A methionine at the very start of the chain marks this site on 6-phosphogluconolactonase from Neisseria meningitidis. It begins an exposed β-strand, beside a surface formed by further strands and a helix.

The target sequence is: MFVWHEYENAAEAAQSLADAVADALQGALDEKGGAVLAVSGGRSPIAFFNALSQKDLDWKNVGITLADERIVPTVHADSNTGLVREYLLKNKAEAAMWIPMVEDGKTETELHPDAVVDYALKHYKQPDVLVLGMGNDGHTASIFPKAPQFQTAIDGSAGVALVHTTPVTAPHERVSMTLDAIAHTGHVFLAIRGEEKKAVFDQAAQGENREYPINLVLNHQGVNCHVFYAE

The starting 74-residue minibinder is: KHKVRIYGRITLENFARFIDFLVKMEYPREYRRLSREELTRIVLELYEKFMRKGARHVIDWTDEDQALLEALVR

Modelled complex:
């Protein structure tokens, strides 16, 4: 089951998403004294990051991690680490604990996919709250259609939280949460914006369409995905 | 305010999670006041009425549905 939330404008959707994510994090804080948030990168979540960073939470007990990362130095322009540090780990959220996937201070030649996955797994904490994006091919996190690791990424029987993926249609090797790790997350959100992304979502969400990785999340029995949309 | 639409197979469990989310988002003061037992009763009443609309893949959460929820939480 998934729930579609349609807002009149992007600013309203970003603020409403931040409010909902903060409420979910507060729930985990109340229940167990700690919370873990995983987020995706890209330019579209920046308004959401800014809004969330200002929310009044006990941030020193909140861990922030990624749903996926490009296997590049954390100072690289394509690093999701750099993006989250710039736009989310500020204001009140500056106090949050960072949970890395890619180790700081490594060069591109030092970043071997198997070693990156091992490093990320050693630090990994299962998220209570996850905010996903979607690509034009229906990928989410770094679970790309036609990637060599696609079957491994969606195979829940292995019980592995993180996987190396090699996107066919995008640059860089990736480390990503698996479908199983996504499905074990208490609160799953999907942020999409614009008519082009809506058209991809509508196509990907029809029936049981395993060609689109996002469909596997939307139709997962363990997941109530809340989709936040605005043009 | 904003439009809400539900997709897929609805069960009591996933509907309960949806109502919990919606009450927390729309009625945060009432959510903090409501007991787990009270919220369960609200869920069961709404679930029964909602399932009478028939089994569909896409179901609008209407202004009438929202008004009923509001009446039950207050």

Every structure and outcome here is computed, and none is measured. Initially, the binder's first strand pairs with target Phe2, Trp4 and Glu6, while its first helix sets Phe18 against target Val3 and Phe21 among target His5, Ala20, Phe189, His226 and Phe228.

## Mutant 1: K24R

K24R is predicted to slightly outperform the starting design and becomes the current lead. On the first helix, arginine rests against target Asp23 as lysine did, and its broader charged group may suit that carboxylate better. Elsewhere, binder Val4 and Ile6 gain packing against target His5 and Val3, and binder Arg17 hydrogen-bonds to the backbone of target Gly222.

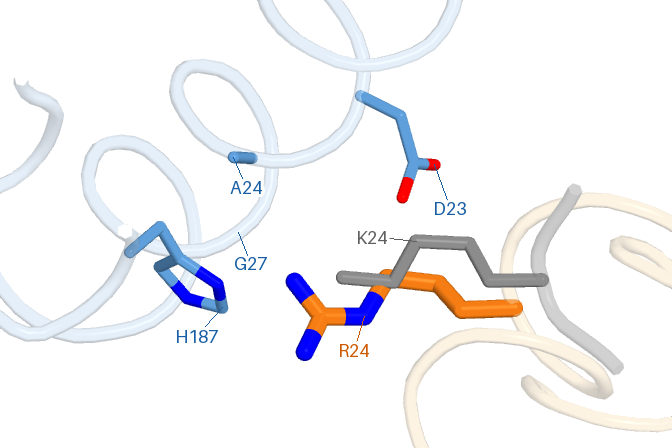
K24R near target Asp23 and His187, with the old side chain gray, the new one orange and target residues blue. Only one of the repeated predictions is pictured each time, with dashes for its possible hydrogen bonds; the text follows the consensus of the predictions, so the two can differ.

## Mutant 2: R9N/A71R

R9N/A71R produces slightly tighter predicted binding, and both replacements are carried forward. Neither loop position 9 nor position 71 in the fourth helix touches the target steadily, before or after, so contacts do not explain the gain.

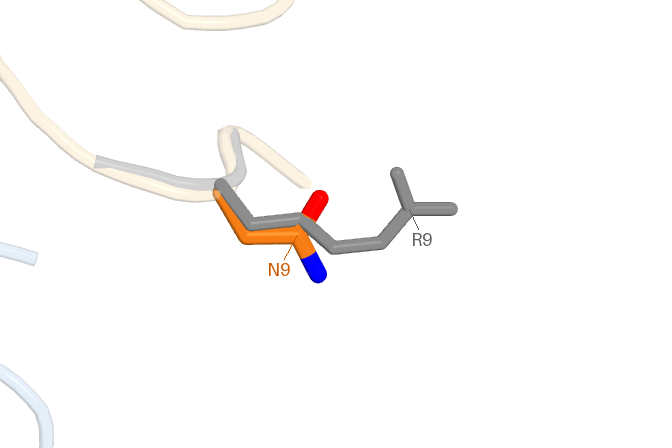
R9N, with no target residue close enough to be drawn.

## Mutant 3: R17L/R24K

Against the current lead, R17L/R24K loses on modelled affinity. In the first helix, Leu17 cannot make arginine's hydrogen bond to target Gly222 and only grazes Asn224. Binder Lys24 stays against target Asp23 and bonds to its backbone. This mutant alone cannot apportion the loss between the replacements.

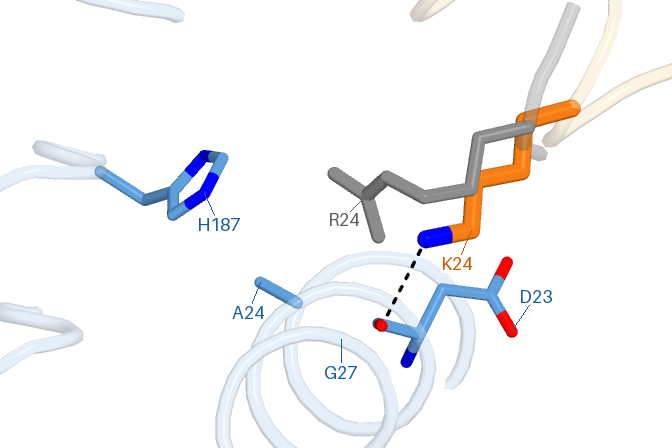
R24K near target Asp23, Ala24, Gly27 and His187.

## Mutant 4: R17P

In the prediction, R17P seems to disfavor complex formation relative to the current lead. Proline gives up the bond to target Gly222 and most contact with Asn224, which also loses its hydrogen bond from the binder's Asn14 backbone. Lacking an amide hydrogen, proline may disturb the helix, at least in this sequence context.

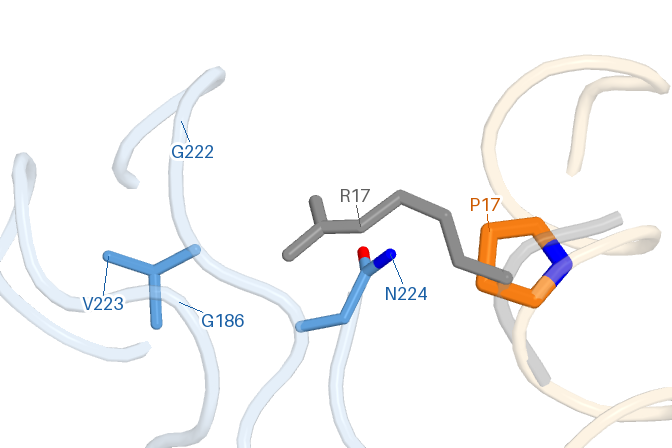
R17P beside target Gly186, Gly222, Val223 and Asn224.

## Mutant 5: V4N/N14Y

V4N/N14Y is computed to underperform the current lead by a wide margin. Previously, strand residue Val4 lay against target His5, and helix residue Asn14 met target Met1 and Asn224. The mutant cannot be placed reliably on the target, so its contacts are unknown. Added polarity at 4, added bulk at 14, or both could be responsible.

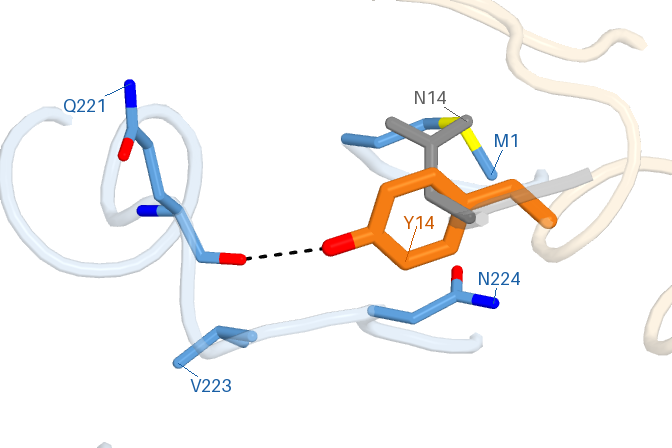
N14Y with target Met1, Gln221, Val223 and Asn224.

## Mutant 6: K3H

K3H leaves predicted binding essentially unaltered and is not retained. Either residue pairs with target Glu6 through main-chain atoms, which probably explains why this strand position accepts the exchange.

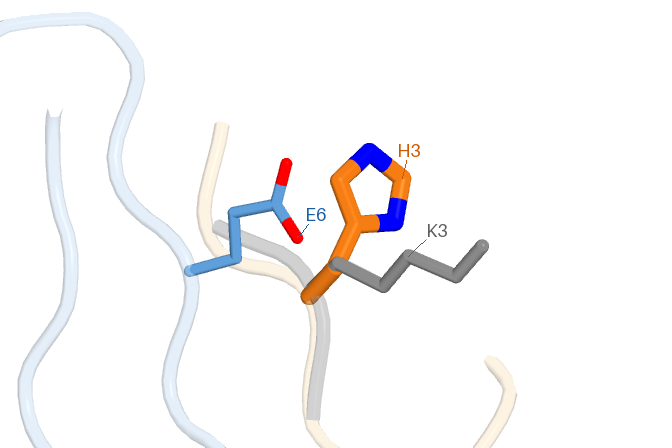
K3H opposite target Glu6.

## Mutant 7: V4L

The V4L mutant roughly ties with the current lead on expected affinity. The longer leucine keeps valine's contact with target His5 and also reaches Val3. The extra packing brings no evident benefit, and the binder keeps Val4.

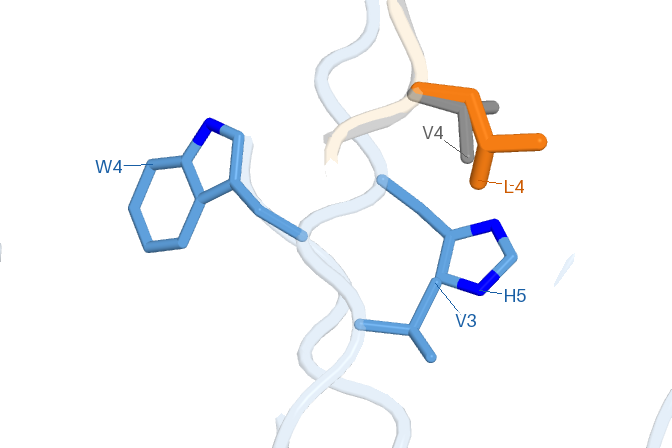
V4L alongside target Val3, Trp4 and His5.

## Mutant 8: R5K/F21S

Relative to the current lead, R5K/F21S seems to strongly disfavor the modelled complex. Binder Lys5 preserves backbone pairing with target Trp4, but loses arginine's packing on that residue and its salt bridge to Glu6. Where binder Phe21 nestled against target Ala20, Phe189 and His226, serine merely brushes His187 and His226. Vacating this largely hydrophobic patch is plausibly costly, although neither replacement is tested alone.

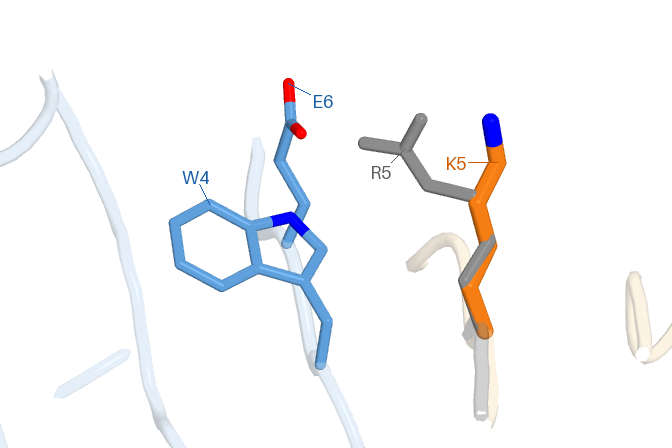
R5K beside target Trp4 and Glu6.

## Mutant 9: R17L

R17L is predicted to roughly match the current lead, which stays in place. The hydrogen bonds to target Gly222 and Asn224 disappear, while binder Arg24 gains a possibly compensating salt bridge to target Asp23. The comparison with R17L/R24K suggests that lysine at 24 is the liability in that pair.

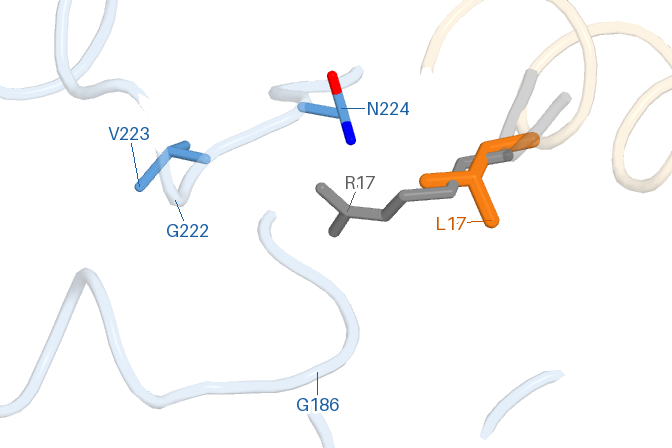
R17L near target Gly186, Gly222 and Asn224.

## Mutant 10: H2N/Y7K

H2N/Y7K yields about the same computed binding and is not adopted. In the binder's opening loop, Asn2 keeps histidine's contact with target Tyr7 but not with His5. Binder Lys7 loses the aromatic ring's packing on target Trp4, yet still pairs with and lies against Phe2, which may be enough at this position.

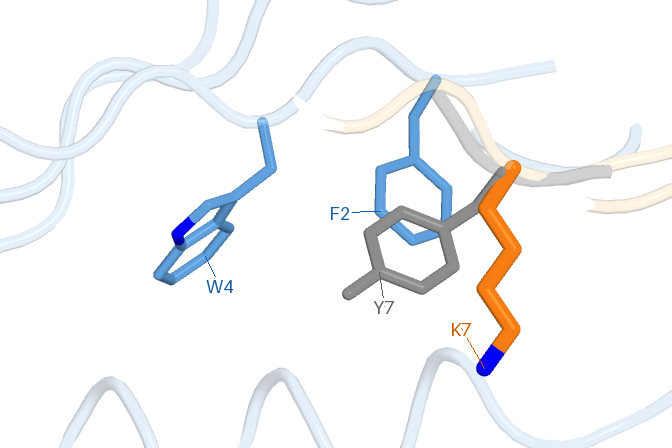
Y7K next to target Phe2 and Trp4.

## Mutant 11: N14D

Against the current lead, N14D loses heavily on predicted affinity. Aspartate retains both the packing on target Met1 and the backbone bond to Asn224, though binder Arg17 releases target Gly222. These contacts hardly explain so large a loss. Because the two side chains are similar in shape, a likely cause is the cost of placing a negative charge where water is partly excluded.

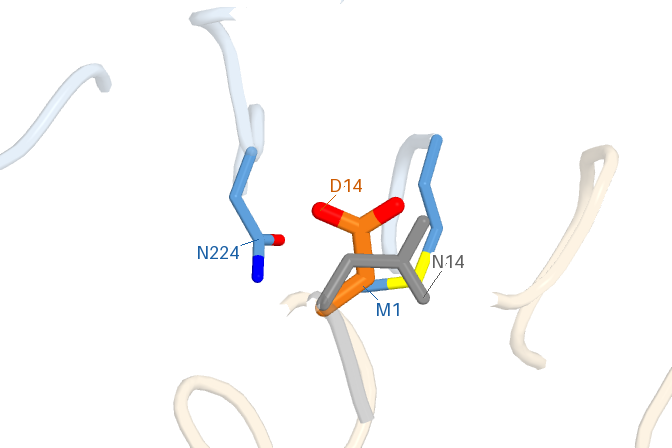
N14D with target Met1 and Asn224.

## Mutant 12: V4I/R17P

V4I/R17P seems to leave modelled complex formation unaffected, and the current lead stands. Binder Ile4 touches target His5 as valine did, while Pro17 has none of arginine's steady contacts. Binder Tyr7 shifts from target Trp4 to Phe201 and Ala205. Since R17P alone fares worse, isoleucine appears to offset its cost, perhaps by supporting the strand.

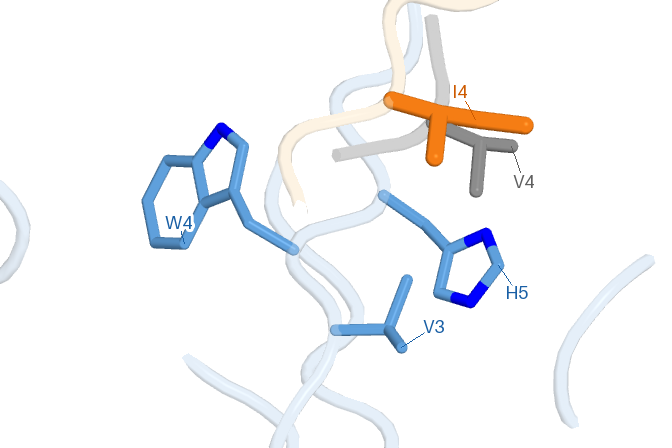
V4I alongside target Val3, Trp4 and His5.

## Mutant 13: G8V/R17H

G8V/R17H is expected to fall far short of the current lead. Binder His17 still lies against target Asn224 but lacks the bond to Gly222. In the loop after the binder's strand, Gly8 skimmed target Met1, whereas Val8 skims Phe2 and Asn219. Position 17 can forgo that bond, as leucine shows, so the loop may need glycine's conformational freedom, though G8V is not isolated.

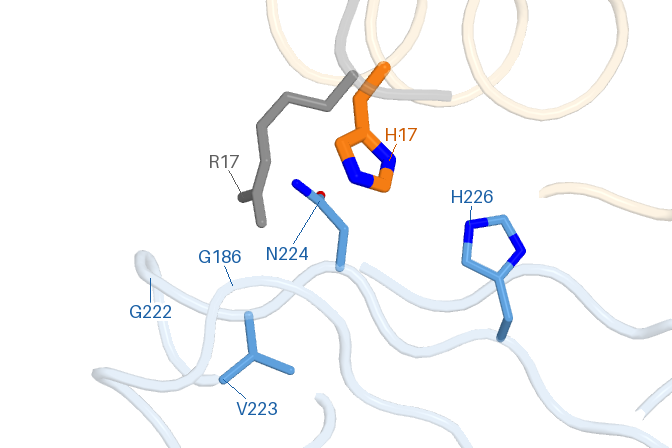
R17H near target Gly222, Asn224 and His226.

## Mutant 14: I6Y

I6Y produces weaker predicted binding than the current lead. Isoleucine at this strand position touches target Met1 and Val3, but tyrosine keeps only Met1. Binder Asn14 and Arg17 also lose their hydrogen bonds to the target, suggesting that the bulky ring displaces the first helix.

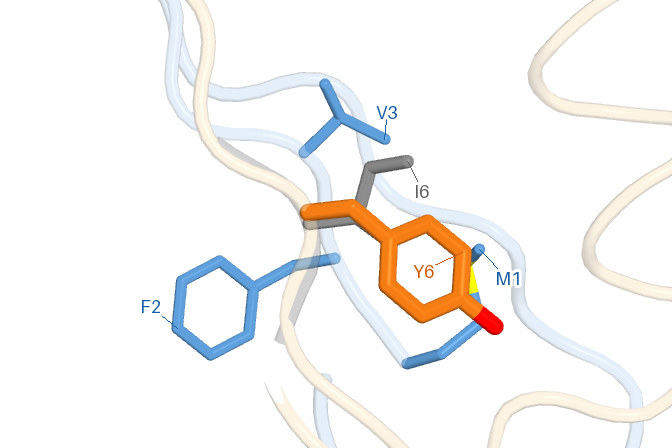
I6Y beside target Met1, Phe2 and Val3.

## Mutant 15: V4I/Y7Q

V4I/Y7Q wins on computed affinity and replaces the current lead. Binder Ile4 trades valine's packing on target His5 for light contact along Val3, Trp4 and His5. Binder Gln7 keeps the pairing and packing with target Phe2 but leaves Trp4. In the helix, Phe21 gains target His5 and Arg24 forms a salt bridge with target Asp23. The benefit may therefore come from how the binder settles overall, and cannot be assigned to either replacement.

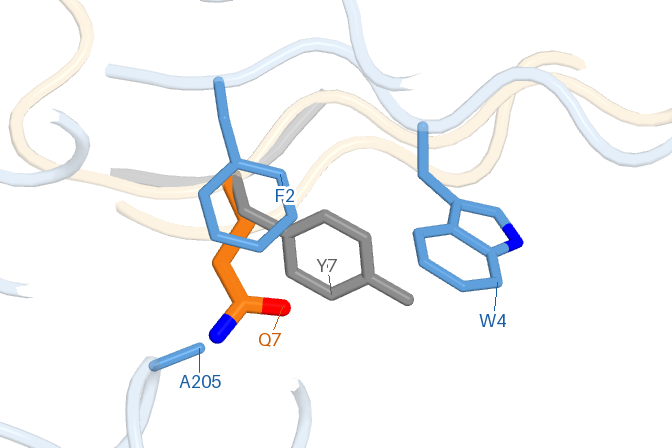
Y7Q near target Phe2, Trp4 and Ala205.

## What the predictions favor

The best design is mutant 15, which carries V4I/Y7Q/R9N/K24R/A71R and is predicted to bind far better than the start.

Its sequence is: KHKIRIQGNITLENFARFIDFLVRMEYPREYRRLSREELTRIVLELYEKFMRKGARHVIDWTDEDQALLERLVR

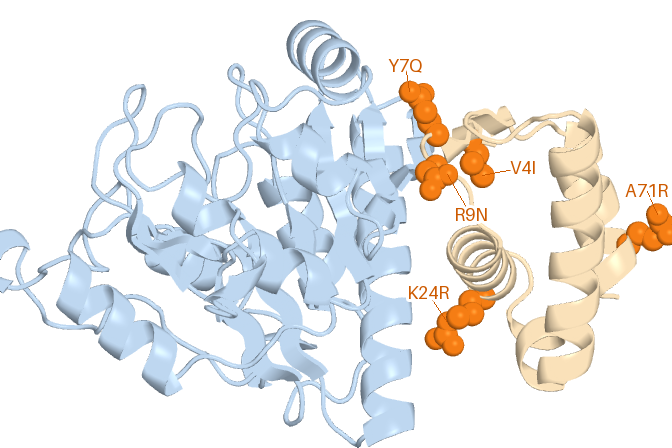
The final complex, with the target pale blue, the binder pale orange and side chains that differ from the start as orange spheres.

The predictions favor a binder strand whose positions 3, 5 and 7 pair through the backbone with target Glu6, Trp4 and Phe2. Positions 3 and 7 accept different polar side chains, and position 4 accepts valine, leucine or isoleucine. Position 6 prefers isoleucine to tyrosine over target Met1 and Val3.

On the binder's helix, they favor neutral Asn14 by target Met1 and Asn224, and Arg24 by target Asp23. The best design also keeps Phe18 on target Val3, Phe21 in the patch around target Ala20 and Phe189, and Met25 against the target helix, although none of these is varied alone. Binder position 17 accepts arginine or, when Arg24 is present, leucine.

The replacements to avoid in the binder are aspartate at 14, tyrosine at 6 and proline at 17 on its own, together with the pairs V4N/N14Y, R5K/F21S, G8V/R17H and, less severely, R17L/R24K.